A lysine on one of the target's strands, ringed by aspartates from the starting antibody Fv, is the most distinctive residue of this site. The target is a DUF2171 domain-containing protein from Methylobacterium. All structures and binding effects here are predicted by computation, and none is measured.

Target: MSTEDIREHMPVIGSDDVHVGTVDHLEGQRIKMTKTDEDAGGKHHYLHIDSIASVADGRITLNRTAAQAKDEWATAD

Starting Fv: VH: QVQLVQSGAEVKKPGSSVKVSCKASGYTKTLRNFNWVRQAPGQGLEWMGEIDPEDDDTYYNEKFKAKATITADKSTSTAYMELSSLRSEDTAVYYCARISESTLSGFAYWGQGTTVTVSS VL: DIQMTQSPSSLSASVGDRVTITCRASQDISRGLNWYQQKPGKAPKLLIYYANKLASGVPSRFSGSGSGTDFTFTISSLQPEDIATYFCQQGYHLPYTFGGGTKVEIK

In silico complex, binder last:
């Protein structure tokens, strides 16, 4: 699995096929997701690249459910 | 070939403030966040915080959150850090740094450092 | 915060010697560990990233290993230009944190 294939605007999907967010940018080992996504509440959220199961078919699939991802994600100050 | 050029050394009195700048040349879309790192005399390195100049999203090391204000100007590819209510223990070299294009990488790009000296 | 414990704090070795520096993280950081060289009056220079990957333009005598909490940095054959202070740094979780440094000198 290669983070080099990750691009801006890719959807981020839980292991349960539920939408989590949309890629804004990769910074270090964190996926920054857009604040304009429906589930974002107007804030950028961050997930660690260790949560990635695969990058394929124009999307990131996580190794945990969308609900689990949202329990783990972080916001900036 | 990314270069980070910082503002010059500063000598300040206690209670004043200072604003350090870091200008990037060769900016690309994959080189986003500016990071600030301090090094007090005879001490190690401490990460202070970061800013994404595209949207001003910031994250502070809690230790420095009351001391430092990090800002950026996307149009000039410049980040700033203002240190307030200066005290003698704020005497240090302040570096800006950026992670390379690889998401696995560490800080590949460093400014030359800005020495801030706080003395009566 | 993840604490990085680096040892030794200083060492002296002869040209040609193998030099080993260790770094321990207070919690699992997978391979999110970087190594820097810093010479007096200069900014740090990235040598090794992601535990064992050599940064661009860095001589192959520098290497790194480890995963989880225990990491090792090695200079296979010390050269006069390697006199510097070396730092580890975890880039796994914010806030990023550095080890205390290891000053390397030639006998």
């Amino acid at each position: 699995m290669s983070t080099e294939d990750i691009r801006e605007h890719m959807p981020v999907i839980g292991s349960d096929d539920v939408h989590v967010g949309t890629v804004d940018h990769l910074e270090g080992q964190r996926i920054k997701m857009t604040k304009t996504d429906e589930d974002a509440g107007g804030k950028h959220h961050y997930l660690h690249i260790d949560s990635i199961a695969s990058v394929a078919d124009g999307r990131i699939t996580l190794n945990r459910t969308a609900a689990q991802a949202k329990d783990e994600w972080a916001t900036a100050d | 070939q990314v270069q980070l050029v910082q503002s010059g050394a500063e000598v300040k009195k206690p209670g004043s403030s200072v604003k350090v700048s870091c200008k990037a040349s060769g900016y690309t879309k994959t080189l986003r966040n500016f990071n600030w790192v301090r090094q007090a005399p005879g001490q190690g390195l401490e990460w202070m915080g970061e800013i994404d100049p595209e949207d001003d999203d910031t994250y502070y090391n809690e230790k420095f959150k009351a001391k430092a204000t990090i800002t950026a100007d996307k149009s000039t590819s410049t980040a700033y850090m203002e240190l307030s209510s200066l005290r003698s223990e704020d005497t240090a070299v302040y570096y800006c740094a950026r992670i390379s294009e690889s998401t696995l990488s560490g800080f590949a790009y460093w400014g030359q450092g800005t020495t801030v000296t706080v003395s009566s | 915060d993840i604490q990085m414990t680096q040892s030794p704090s200083s060492l002296s070795a002869s040209v040609g010697d193998r030099v080993t520096i260790t770094c321990r993280a207070s919690q699992d950081i997978s391979r999110g560990l970087n190594w820097y060289q810093q010479k007096p009056g200069k900014a740090p220079k990235l040598l090794i990233y992601y535990a064992n990957k050599l940064a661009s333009g860095v001589p192959s005598r520098f290497s790194g290993s480890g995963s989880g909490t225990d990491f090792t940095f090695t200079i296979s054959s010390l050269q006069p230009e390697d006199i510097a202070t070396y730092f580890c740094q975890q880039g796994y979780h914010l806030p990023y944190t550095f080890g205390g440094g290891t000053k390397v000198e030639i006998k």

Antibody residues are marked VH or VL and numbered sequentially along each chain. Unmarked residues, such as that lysine, K32, belong to the target. Each variant is compared with the template, the best design so far.

## Serine and histidine

What does VH R32S/T103H do to the starting design? It is predicted to be beneficial and becomes the template. In CDR-H1, VH S32 gives up a salt bridge to D24 but removes a positive charge near K32. In CDR-H3, VH H103 keeps the hydrogen bond to T3, adds one to the G28 backbone and packs more widely, reaching I49. Either mutation could be responsible.

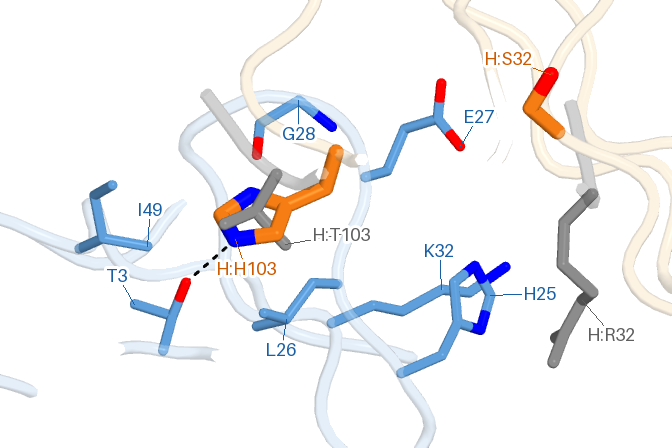
VH T103H and R32S near target T3, G28, K32 and I49, with old side chains gray, new ones orange and target residues blue. In every panel, a dashed line is a polar contact in that particular model; the text goes by what most predictions agree on, which may be fewer bonds.

## Arginine and tryptophan

How does VH S32R with VL Y92W fare? The modelled interaction gets weaker. The arginine bonds to H25 without recovering its salt bridge. In CDR-L3, tryptophan lacks the hydroxyl that suited D50, and that hydrogen bond goes, as do those of VH H103.

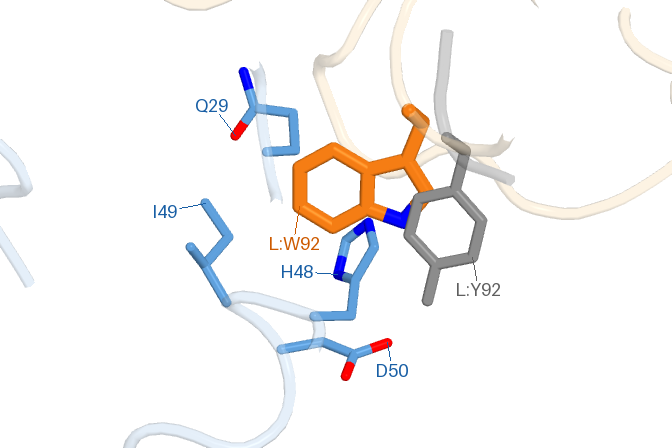
VL Y92W beside target Q29, H48, I49 and D50.

## A CDR-H2 aspartate

What happens with VH D57S alone? It is computed to be strongly unfavorable. The aspartate pairs with K32 and bonds to Y46, whereas serine holds no lasting contact and the pose moves. A short, uncharged side chain apparently cannot anchor this loop.

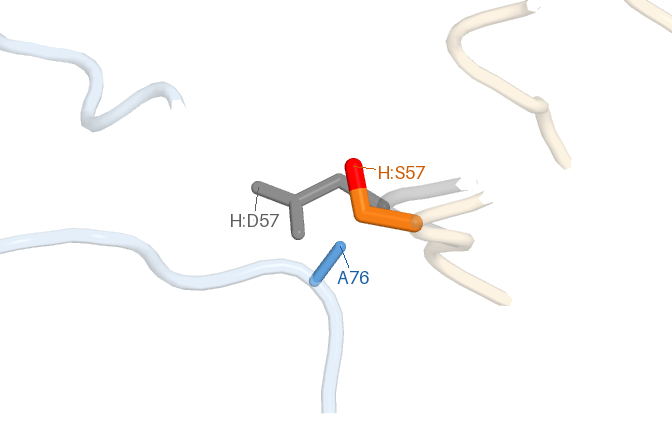
VH D57S near target A76, with the old binder laid onto the new pose.

## Around target E27

Is VH E50Q/I99H an improvement? The modelled interaction gets much weaker. Glutamine removes a like charge near E27 but forfeits the salt bridge to R30. VH H99 adds a hydrogen bond to E27, which seems insufficient compensation.

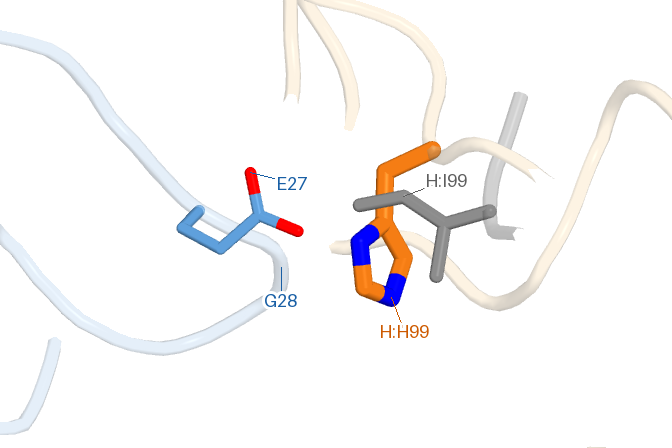
VH I99H beside target E27 and G28.

## Tyrosines and a leucine

What about VH Y59L/L104N with VL Y92F/Y96F? The set is predicted to be beneficial and gives the new template. VH L59 adds A74 to its packing against Y46, T75 and A76, while VH N104 gains a backbone hydrogen bond to Q29. The phenylalanines lose the tyrosines' hydrogen bonds but lie against H48 and R30. No single mutation can take the credit.

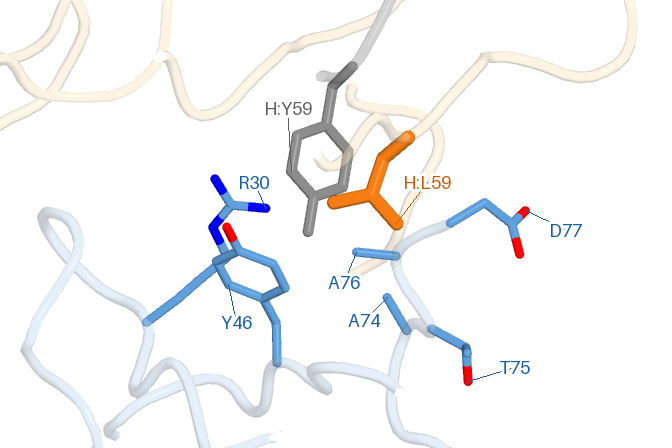
VH Y59L among target Y46, A74, T75 and A76.

## Changes across both chains

Where does VH T58I/I99E with VL R31H/N34S lead? To a much weaker modelled interaction. VH I58 keeps the backbone bond to D77, and VL H31 adds a bond to D50. However, VH E99 puts a negative charge beside E27, where isoleucine packed, and VL S34 drops a hydrogen bond to Q29. Both are plausible costs.

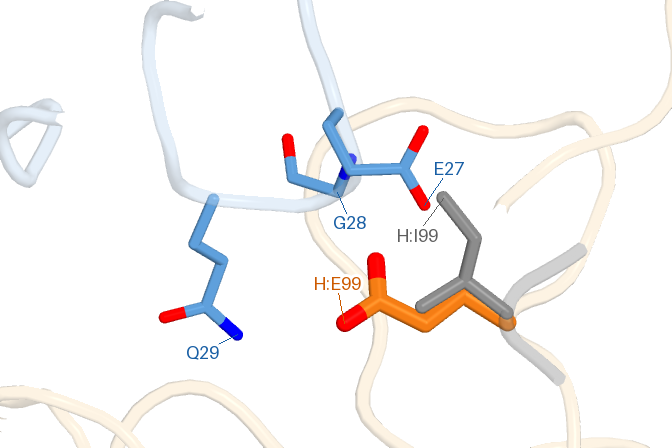
VH I99E near target E27, G28 and Q29.

## Asparagine out, asparagine in

How does the Fv respond to VH N33L with VL R31N? The pair is predicted to be strongly deleterious, and no reliable pose emerges. In the template, VH N33 bonds to E27 and Y46, and VL R31 to D50 through the backbone. Leucine has no polar side chain to offer Y46, though this variant cannot separate the mutations.

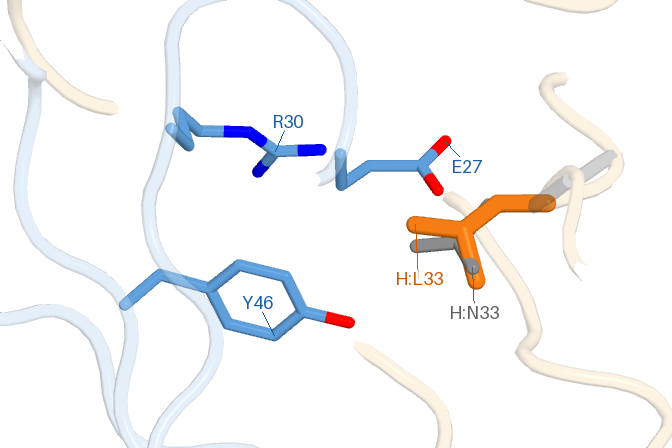
VH N33L near target E27, R30 and Y46, laid onto the earlier design's pose.

## Similar side chains

Does VH L59M/S105N with VL Y49F/F92L change much? Yes, it is computed to be strongly unfavorable. VH M59 no longer packs against Y46, VL L92 still meets H48, and the other positions only graze the target. VH N104 and VL N34 lose their bonds to Q29, so small disturbances may be adding up.

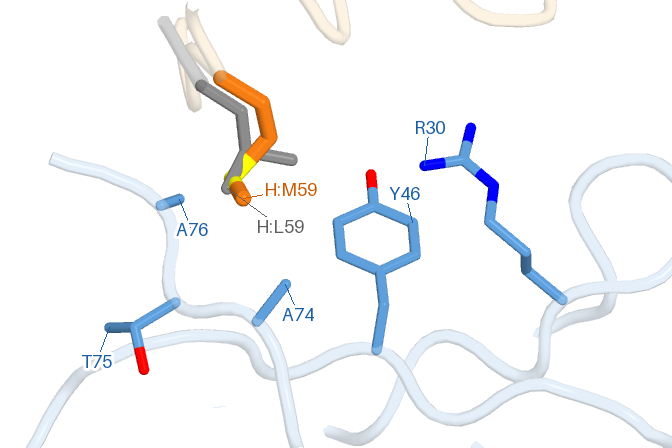
VH L59M near target Y46, A74, T75 and A76.

## A CDR-L1 arginine

What does VL R31S do by itself? It is predicted to be neutral, and the template stays. The hydrogen bond to D50 uses the backbone, which serine supplies as readily as arginine.

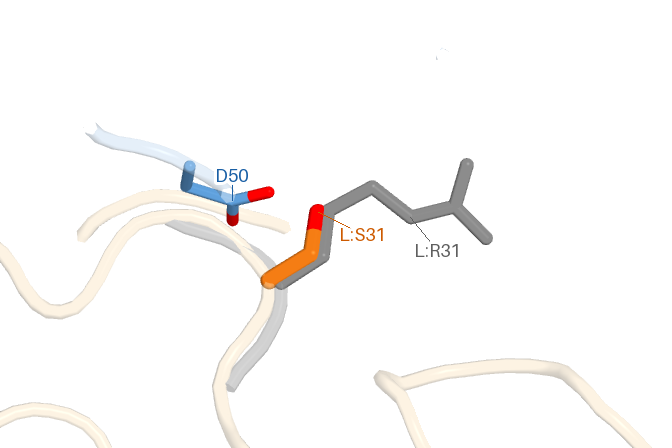
VL R31S beside target D50.

## One more methylene

What follows from VH D55E? The modelled interaction gets stronger, and this variant becomes the template. The longer acid switches its salt bridge from K32 to K35, keeps its hydrogen bond to H44 and now packs against it. With VH D52 and VH D57 still serving K32, spreading the acids between lysines probably makes better use of their charge.

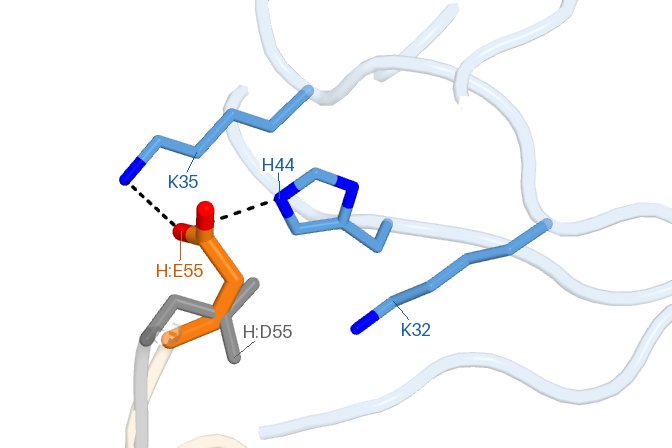
VH D55E with target K32, K35 and H44.

## Nonpolar replacements

How does VH L59F/I99P with VL Y50V/L94I turn out? It is computed to be strongly unfavorable, with no trustworthy pose. Valine cannot reproduce the hydrogen bond from VL Y50 to D50, and proline may distort CDR-H3 beside E27 and G28. The other mutations reshape side chains resting on A74. The cause remains unresolved.

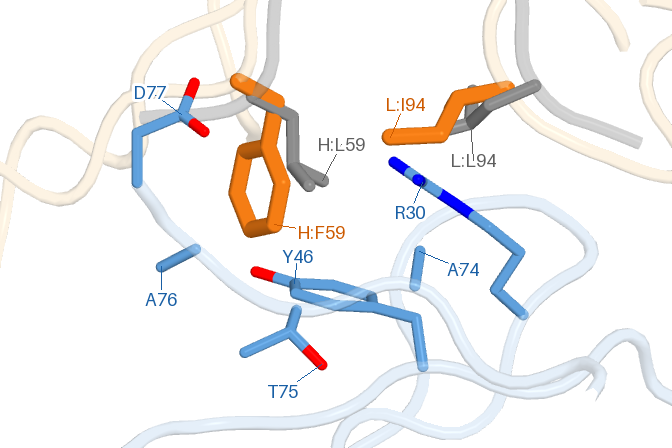
VH L59F and VL L94I near target Y46, A74, T75 and A76.

## Near the target's N-terminus

Does VH H103V matter? The modelled interaction is essentially unchanged. Valine loses the hydrogen bond to T3 but still packs against E4, so that bond appears dispensable in this template.

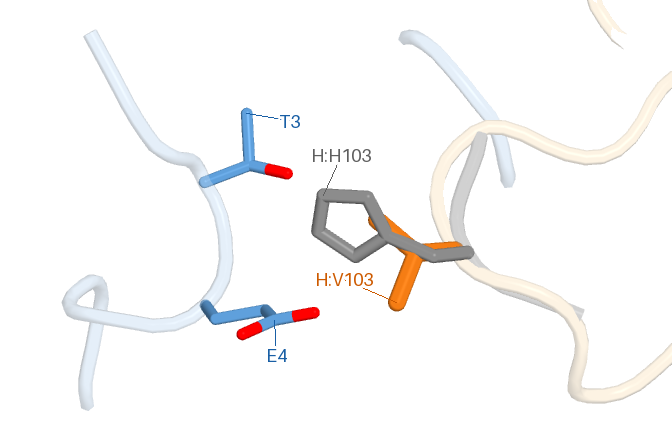
VH H103V beside target T3 and E4.

## A CDR-L3 ring

And VL F92S? It is predicted to be neutral. Phenylalanine lies against H48 and serine merely brushes it, suggesting that this packing contributes little.

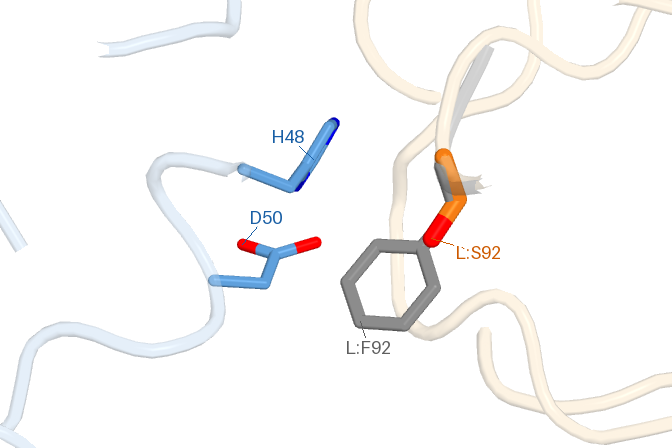
VL F92S near target H48 and D50.

## Moving a branch

Can the model tell VH L59I from the template? Hardly, as the computed effect is neutral. Isoleucine covers the same patch of Y46, A74, T75 and A76, so either branched shape seems to fit.

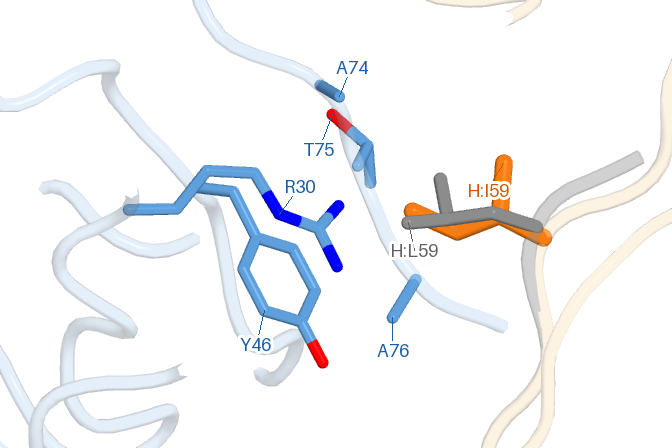
VH L59I against target Y46, A74, T75 and A76.

## Larger CDR-H2 and CDR-H3 residues

What comes of VH D52E/N104F? The pair is predicted to be deleterious. Glutamate preserves the salt bridge to K32. Phenylalanine keeps the backbone bond to Q29 but replaces the asparagine's hydrogen bond to T3 with packing. That lost bond may matter, although the longer acid could also fit less well.

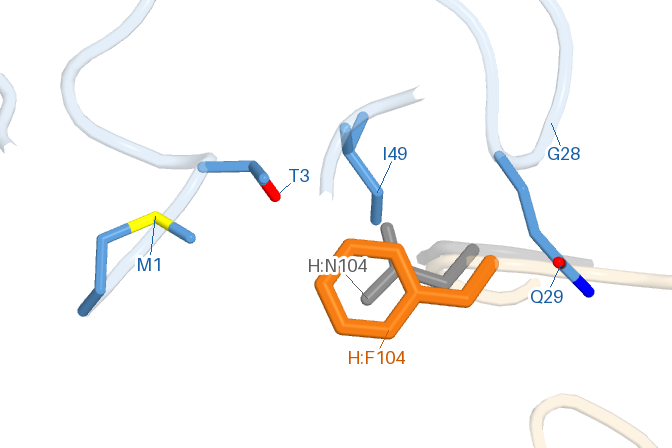
VH N104F near target T3, Q29 and I49.

## Charge and size together

What is the effect of VH N33D/D57S/I99V with VL Y50W? The modelled interaction gets far weaker, and the pose is uncertain. VH D57S, already costly alone, removes a partner for K32, and VH D33 would bring negative charge toward E27. The other mutations alter side chains that pack against G28 and I49, with unknown effect.

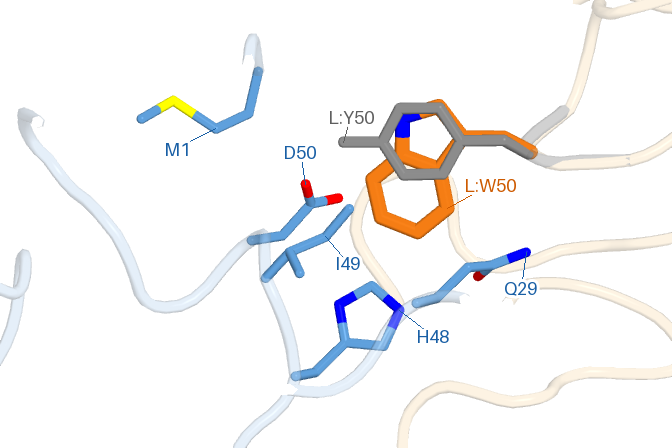
VL Y50W near target Q29, I49 and D50, laid onto the earlier design's pose.

## Back to CDR-L1

What does VL R31N do on its own? It is computed to be neutral, despite an extra hydrogen bond to D50. This points to VH N33L as the likely problem in the earlier pair, although the template has since changed.

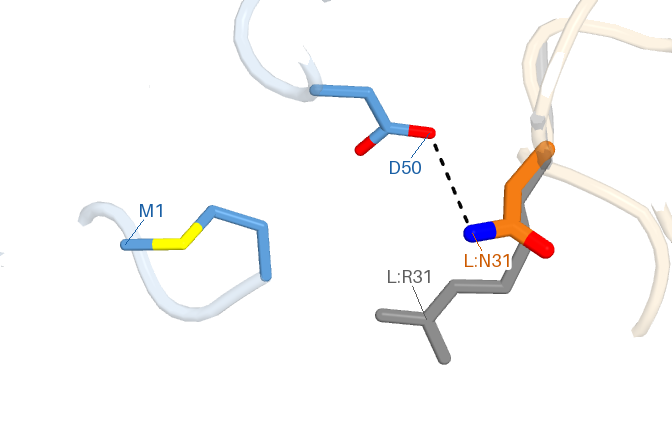
VL R31N near target M1 and D50.

## A glutamate and a glycine

How does VH E55S/G106R compare? It is predicted to be strongly deleterious and yields no dependable pose. Serine cannot form the salt bridge to K35, and arginine adds bulk where glycine just skims Q29. Either could disrupt the fit.

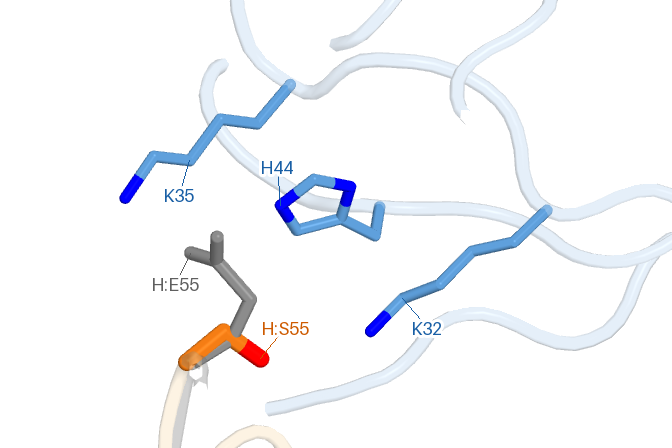
VH E55S near target K32, K35 and H44, laid onto the earlier design's pose.

## What the target wants

The best design carries VH R32S/D55E/Y59L/T103H/L104N and VL Y92F/Y96F. Its interface is confidently modelled, and it is predicted to be far more favorable than the start.

Final Fv: VH: QVQLVQSGAEVKKPGSSVKVSCKASGYTKTLSNFNWVRQAPGQGLEWMGEIDPEEDDTLYNEKFKAKATITADKSTSTAYMELSSLRSEDTAVYYCARISESHNSGFAYWGQGTTVTVSS VL: DIQMTQSPSSLSASVGDRVTITCRASQDISRGLNWYQQKPGKAPKLLIYYANKLASGVPSRFSGSGSGTDFTFTISSLQPEDIATYFCQQGFHLPFTFGGGTKVEIK

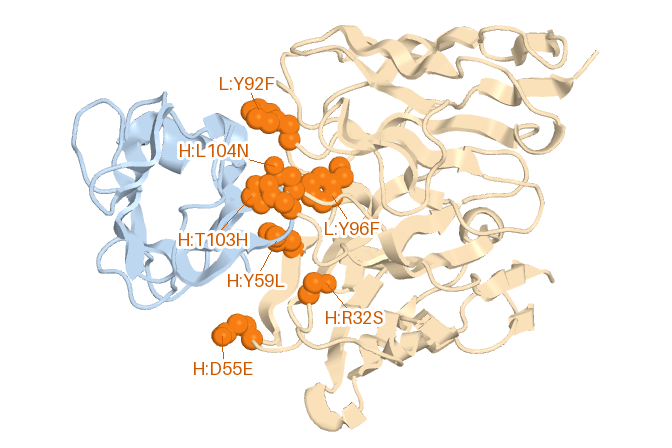
The final complex, with the target pale blue, the binder pale orange and side chains that differ from the start as orange spheres.

The predictions favor an acidic CDR-H2: aspartates at VH 52 and VH 57 for K32, glutamate at VH 55 for K35 and H44, and probably VH E50 for R30. Beside these, leucine or isoleucine at VH 59 suits the patch around Y46 and A74.

Uncharged polar groups appear useful at VH N33 for Y46, VH N104 for T3, VL N34 for Q29 and VL Y50 for D50. Isoleucine at VH 99 is best kept against E27 and G28. These preferences are less certain, since they rest on combined mutations.

VL 31, VL 92 and VH 103 tolerate smaller side chains. The predictions argue against stripping acids from CDR-H2 and, more tentatively, against adding negative charge near E27, placing leucine at VH 33 or crowding VH G106.